Client: A leucine on a strand of the bacterial toxin MazF meets both the first and second helices of my 75-residue minibinder.

The target sequence is: MKKGKIVLVPFPFTDLKGSKIRPAIILVNKESDIILAFISTQLNWTEKSDILLEPSSINGLKKTSVLRLSKIVTLHKNLILGEIGELDAKLRKTLNDNLMYLFKLK

The starting design is: SEDDYVEQAEMVFDLLAAKGDKRAPANLKMVVAVLKMLVRKAGKKGVKRLKEFIKDPRASKKLRKALKKVLKEVQ

Backbone model:
């Protein structure tokens, strides 16, 4: 699994009855763990680092969504339910720019 | 909400029904169990949607069998 892939994951991981299934984008692929950011259909725009995602056959989303880059989690790879798509190529620069903004690297 | 759980169930079904989906039997059981949980949380709407998944031509014979078992367990 590589950066920019969109996957389904359960969250929260410790409350089985309260878990939701959420799309997320892979940011970093490590040996046993993956760092990812959540995607939400709740379109309340509150952060500059957020990225609007329109559904496409490439990204596998069904609704207009927001990639919330500040909602980062590290998960063991075995919690990933599967891959539904990948980030549209036109948004790859925006992804990197917004991550640098979020982490105050530019 | 029940509509949110139906949407999550649809995403999980689409994953299981995708062409070229290759997963070990134990993994299939685990993901089907997640689908079952979502159907239960979605109540009557979830059961109705599950019946539609079973009829969906994208579902393999193996997947359809597993979903019929889920249907018996949630009714």
């Amino acid at each position: 699994m590589k950066k920019g892939k969109i996957v389904l994951v359960p969250f929260p991981f410790t409350d089985l009855k309260g878990s939701k299934i959420r799309p997320a984008i892979i940011l970093v692929n490590k040996e046993s763990d993956i760092i990812l950011a959540f995607i939400s259909t709740q379109l309340n725009w509150t952060e500059k680092s957020d990225i609007l995602l329109e559904p496409s056959s490439i990204n596998g989303l069904k609704k207009t969504s927001v990639l919330r880059l500040s909602k980062i989690v590290t998960l063991h790879k075995n919690l990933i339910l599967g891959e539904i798509g990948e980030l549209d190529a036109k948004l790859r620069k925006t992804l990197n720019d917004n991550l640098m903004y979020l982490f105050k690297l530019k | 909400s029940e509509d949110d759980y139906v949407e999550q169930a649809e995403m999980v079904f689409d994953l299981l029904a995708a062409k070229g989906d290759k997963r070990a039997p134990a993994n299939l059981k685990m993901v089907v169990a997640v689908l079952k949980m979502l159907v239960r949380k979605a109540g009557k709407k979830g059961v109705k949607r599950l019946k539609e998944f079973i009829k969906d031509p994208r579902a393999s014979k193996k997947l359809r069998k597993a979903l019929k078992k889920v249907l018996k367990e949630v009714q």

Consultant: That is the target's L81, which forms a hydrophobic patch with L8 and I21. All structures and binding effects here are computed, and only experiments could confirm them. Each design is compared with the best so far, the reference.

Client: Take V to M at position 12, L to F at 15 and M to Q at 30. On the target, valine touches I21, methionine L81, and leucine L8, L81, G82 and I84. Which way would binding move?

Consultant: Sharply downward, by prediction, with no reliable placement of the binder. Larger side chains may crowd the patch, but no single substitution can be blamed.

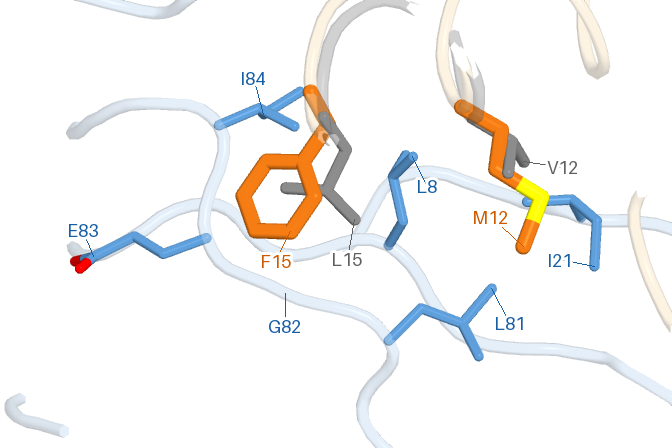
Substitutions L to F at 15 and V to M at 12 (old gray, new orange) are overlaid on the earlier pose beside target L8, I21 and L81 (blue). Here and below, any dashes link polar atoms that lie close in one sampled model; the text counts only contacts that most of the models share.

Client: Try M to L at position 11 and M to K at 30, which contact target L8 and L81 respectively. Stronger binder, weaker binder or no change?

Consultant: A stronger predicted binder, and the new reference. Binder L11 keeps target L8 and adds K62, which binder E10 also meets. Binder K30 hydrogen-bonds to the target's N78 backbone. Either added packing or that bond could help.

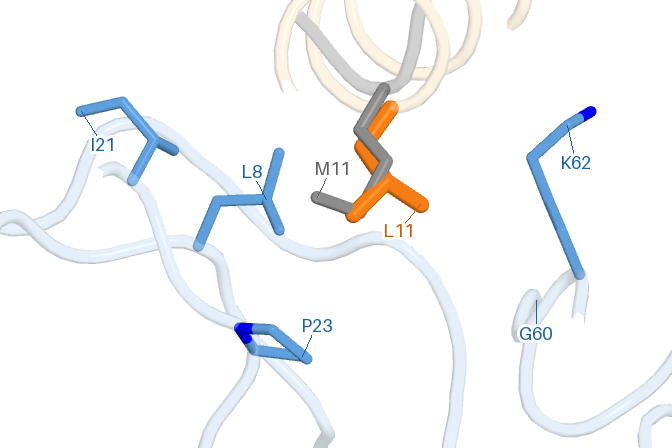
M to L at position 11 appears with target L8, I21 and K62.

Client: What is expected from S to N at position 1, E to D at 7 and V to N at 31? Serine has no stable contact, glutamate salt-bridges target K63, and valine grazes target L81.

Consultant: Likely improved binding, so this becomes the reference. Binder N1 stays free, D7 keeps the bridge, and N31 hydrogen-bonds to the target's L81 backbone. That bond, impossible for valine's side chain, plausibly contributes.

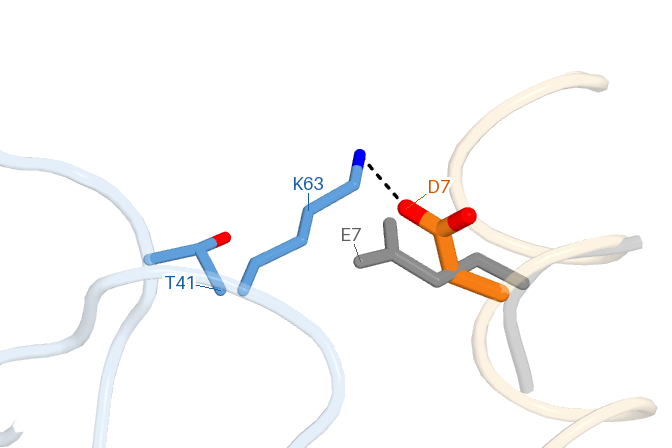
E to D at position 7 appears with target T41 and K63.

Client: Should I avoid N to Q at position 27 with A to D at 66? Neither original holds a lasting target contact.

Consultant: No, predicted binding rises, and both carry forward. Binder Q27 brushes target N78, I80 and L81, while binder D66 has no partner. Glutamine's reach may help, though such light contacts hardly explain the gain.

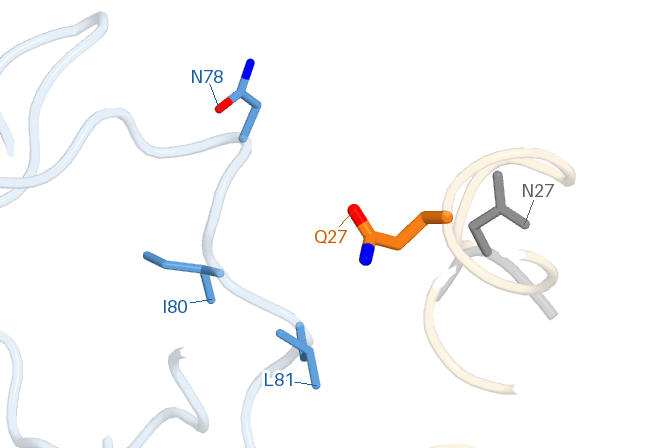
N to Q at position 27 appears with target N78, I80 and L81.

Client: Consider Q to Y at position 27, K to V at 30 and V to L at 34. Glutamine has those light contacts, lysine now grazes target N78 and L79, and valine rests on target I21 and L81. Could this weaken binding?

Consultant: Yes, it likely weakens it greatly, and no dependable complex emerges. Extra bulk or lost polar groups may spoil the second helix's fit.

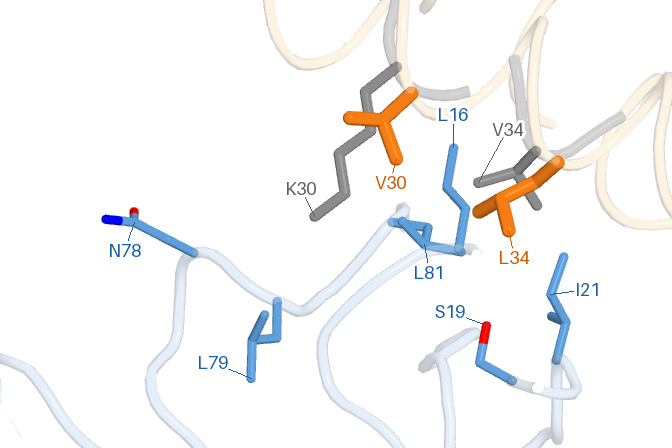
V to L at 34 and K to V at 30 appear with target I21, N78 and L81.

Client: Where would D to A at position 14, R to Y at 23 and M to F at 37 move binding? On the target, aspartate salt-bridges K62, arginine skims L81 through E83, and methionine brushes S19.

Consultant: Far downward in the prediction, leaving the binder's placement uncertain. Removing the bridge could matter, as could either new ring.

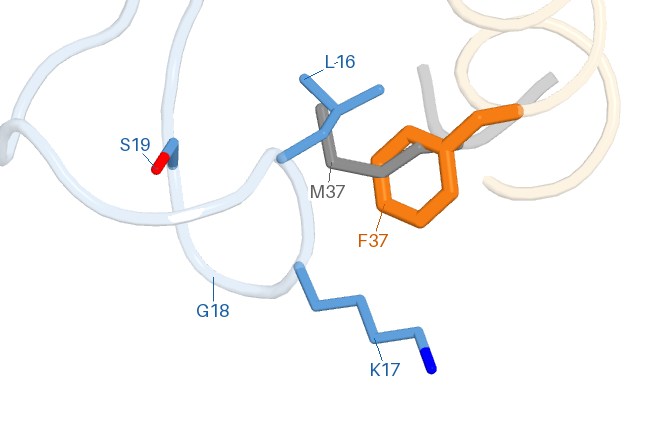
M to F at position 37 appears with target L16, K17 and S19.

Client: How would you sort D to E at position 7 with A to E at 18? Aspartate pairs with target K63, and alanine has no regular partner.

Consultant: As a weaker predicted binder, so the reference stands. Binder E7 keeps the bridge, E18 finds no partner, and L15 loses target E83. The added charge seemingly earns nothing here.

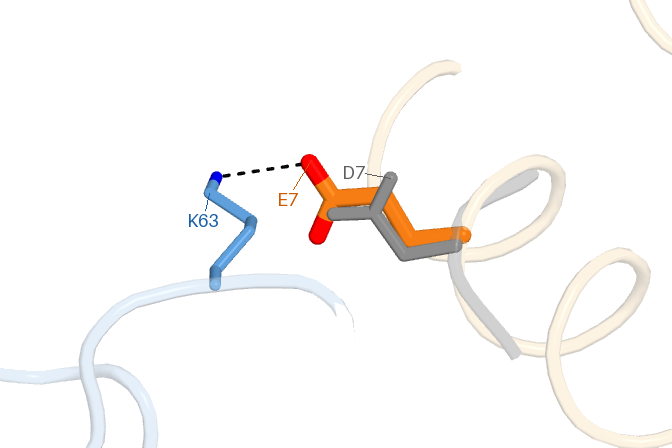
D to E at position 7 appears with target K63.

Client: Give me the outlook for D to W at position 14, M to H at 37 and K to D at 41. The originals respectively bridge target K62, graze S19 and hydrogen-bond to K17's backbone.

Consultant: Likely much impaired relative to the reference, without a credible bound arrangement. Tryptophan cannot form the salt bridge, and aspartate cannot donate a hydrogen bond as lysine does, so both losses are suspects.

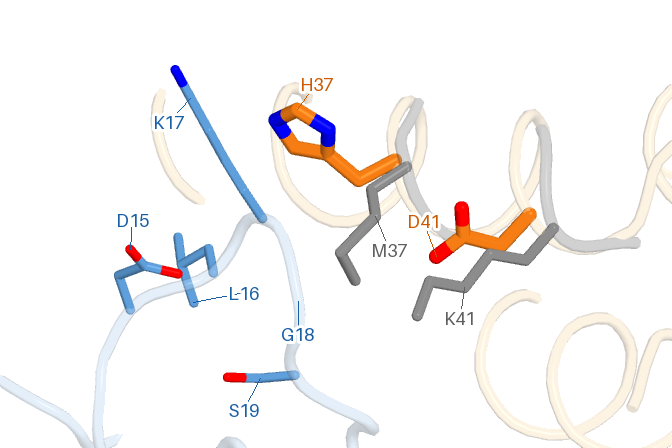
K to D at 41 and M to H at 37 appear with target D15, K17 and S19.

Client: Should E to Q at position 10 with R to L at 23 be avoided? Glutamate lightly touches target K62, and arginine skims target L81 through E83.

Consultant: Not necessarily; the pair is predicted to be neutral, and the reference stays. Binder Q10 has no lasting contact, and L23 grazes target L81. Binder Q27 gains a hydrogen bond to the target's I80 backbone, perhaps offsetting lost packing against target K62 and E83.

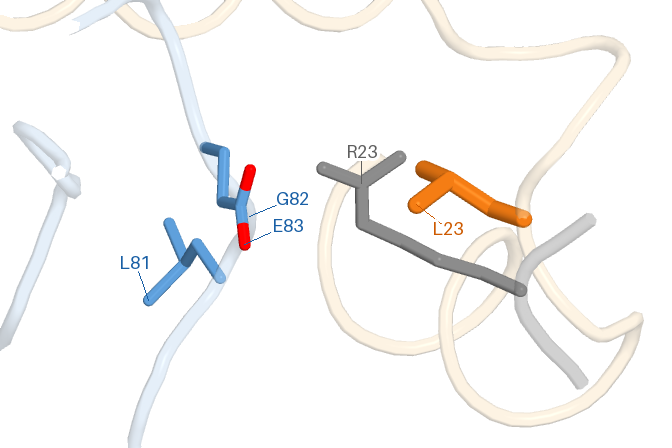
R to L at position 23 appears with target L81, G82 and E83.

Client: Could L to H at position 15 with L to I at 38 weaken the interaction? The first leucine covers target L8 and L81 through I84; the second meets target I21.

Consultant: Yes, a large loss is expected, with no trustworthy pose. Polar histidine probably suits the hydrophobic patch poorly, although isoleucine's different branching may also cost something.

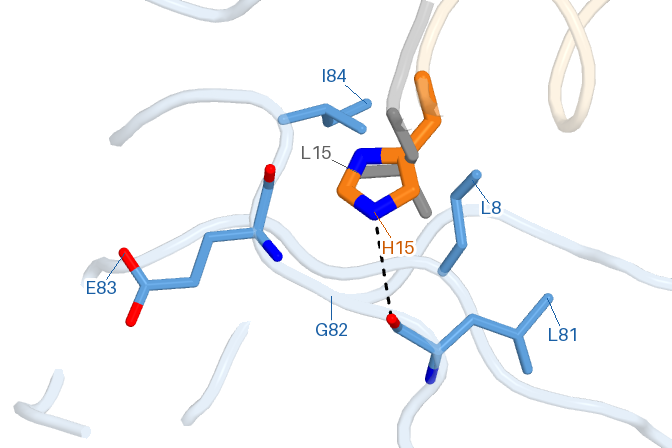
L to H at position 15 appears with target L8, L81 and I84.

Client: Take D to E at position 7, A to E at 18 and R to M at 23. Aspartate bridges target K63, alanine is unengaged, and arginine skims target L81 through E83. Which direction, if any?

Consultant: Strongly upward, by prediction, making this the reference. The binder shifts: its E18 salt-bridges target K62 in place of its D14, and its K19 meets target I84. Binder E7 only brushes target T41 and K63, and binder M23 grazes target L81. The same glutamates fare worse without methionine, so it makes the difference in this combination, perhaps by permitting the shift.

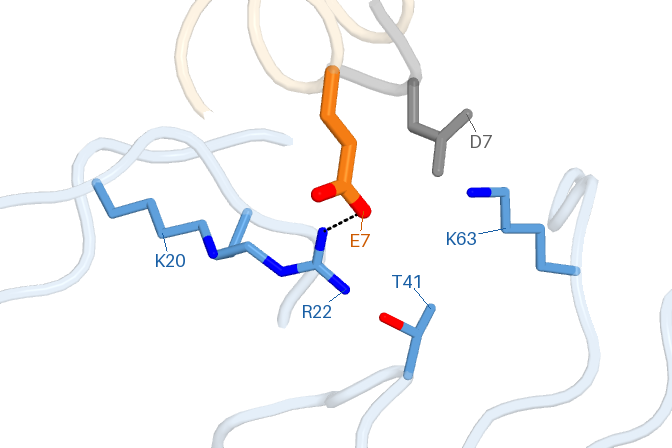
D to E at position 7 appears with target K20, R22, T41 and K63.

Client: Sort Q to I at position 8 with D to Y at 14: stronger, weaker or unchanged? Glutamine lies against target K20 and I21, hydrogen-bonding to the latter's backbone, while aspartate rests against target K62.

Consultant: A far weaker predicted binder, with no settled placement. Isoleucine's side chain cannot make that hydrogen bond, a plausible cause, though tyrosine may contribute.

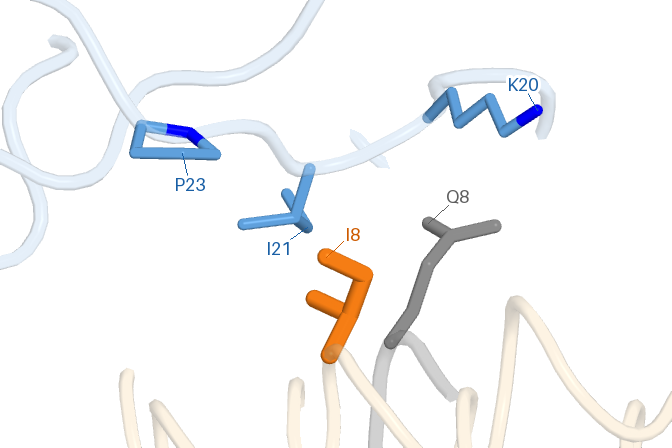
Q to I at position 8 appears with target K20, I21 and P23.

Client: What do you expect from E to G at position 7, Q to R at 8 and V to L at 12? On the target, glutamate brushes T41 and K63, glutamine holds K20 and I21, and valine grazes L8, I21 and L81.

Consultant: Likely severely impaired binding. Binder G7 loses contact, L12 presses into the patch, and R8 keeps the backbone bond but approaches the target's positive R22. The pose shifts, salt bridges rearrange, and binder L15 leaves target L8. Repulsion, crowding and glycine's poor helix propensity could each contribute.

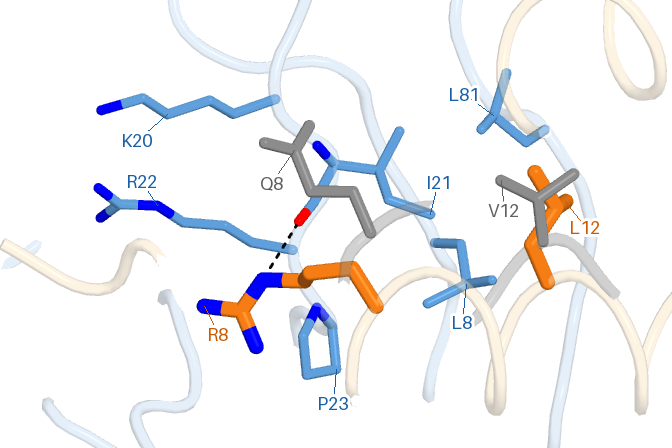
Q to R at 8 and V to L at 12 appear with target L8, I21, R22 and L81.

Client: Should I avoid E to L at position 7 with L to Y at 15? Glutamate skims target T41 and K63, while leucine sits on target L8, L81 and G82.

Consultant: Yes, predicted binding drops steeply, and no convincing complex forms. Every ring tried at position 15 accompanies a large loss, suggesting limited room, though none comes alone.

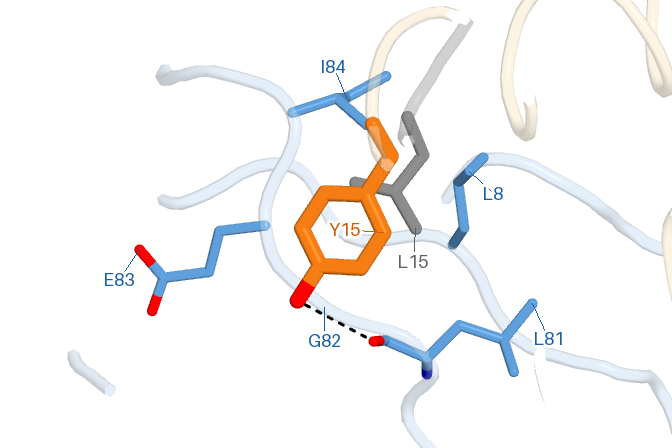
L to Y at position 15 appears with target L8, L81 and G82.

Client: Could V to I at position 12 with D to Y at 14 weaken binding? Valine grazes target L8, I21 and L81, and aspartate contacts target K62.

Consultant: Yes, it is predicted to. Both replacements keep the same partners, so contacts do not explain it; losing negative charge beside target K62 might. Since a pose survives with tyrosine here, its earlier collapse probably involves isoleucine at position 8.

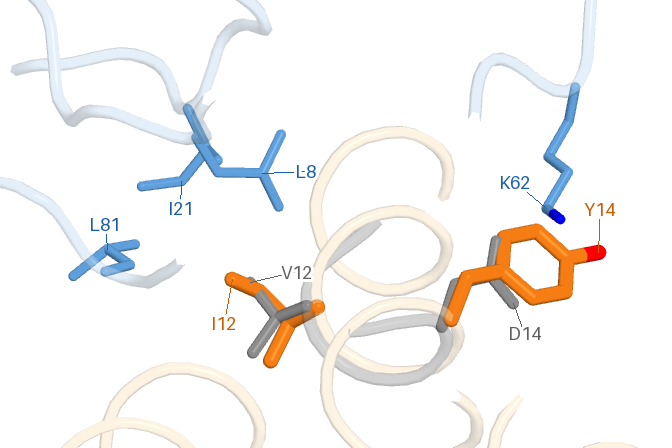
V to I at 12 and D to Y at 14 appear with target L8, I21, K62 and L81.

Client: Which way would D to E at position 4, N to Y at 31 and V to W at 34 move binding? On the target, aspartate salt-bridges K20, asparagine bonds to L81's backbone, and valine contacts I21.

Consultant: Steeply downward in the prediction, with no reliable pose. The large rings may hold the second helix away, and asparagine's hydrogen-bonding amide is gone.

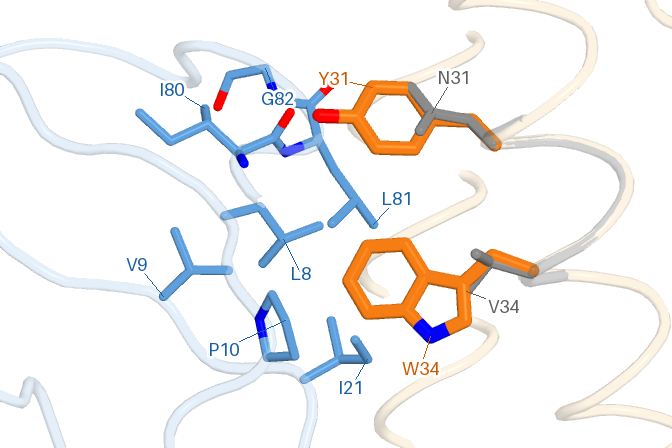
V to W at 34 and N to Y at 31 are overlaid on the earlier pose beside target L8, I21 and L81.

Client: Which design comes out best overall?

Consultant: The reference that introduces E18 and M23, predicted to bind far better than the start. It also carries N1, L11, Q27, K30, N31 and D66, with position 7 back at glutamate.

Its sequence is: NEDDYVEQAELVFDLLAEKGDKMAPAQLKKNVAVLKMLVRKAGKKGVKRLKEFIKDPRASKKLRKDLKKVLKEVQ

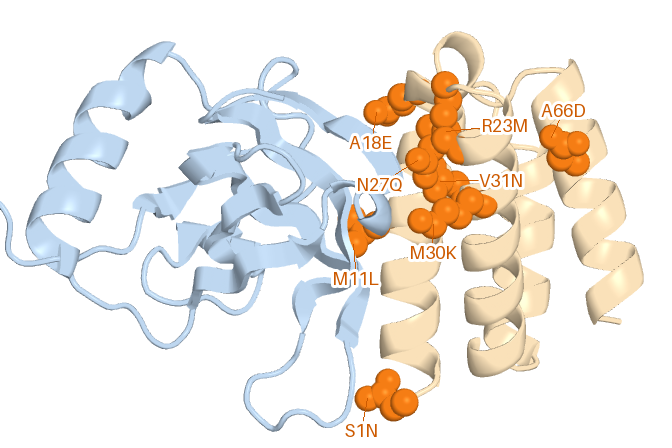
The whole complex shows the target in pale blue and the binder in pale orange, with side chains changed from the start as orange spheres.

Client: So what does this target want from a binder?

Consultant: The predictions favor modest aliphatic side chains over the target's L8, I21 and L81: leucine at binder positions 11 and 15, and valine at 12 and 34. Around them, they favor hydrogen bonds from binder Q8, K30 and N31 to the target backbone at I21, N78 and L81 respectively. Acidic binder residues suit the flanking lysines, with D4 by target K20, and D14 and E18 by target K62, the latter bridge appearing alongside methionine at 23.

They disfavor rings or extra bulk over the patch, removing those backbone bonds, and positive charge near target R22. Because the substitutions come in groups, these preferences for individual positions remain inferences.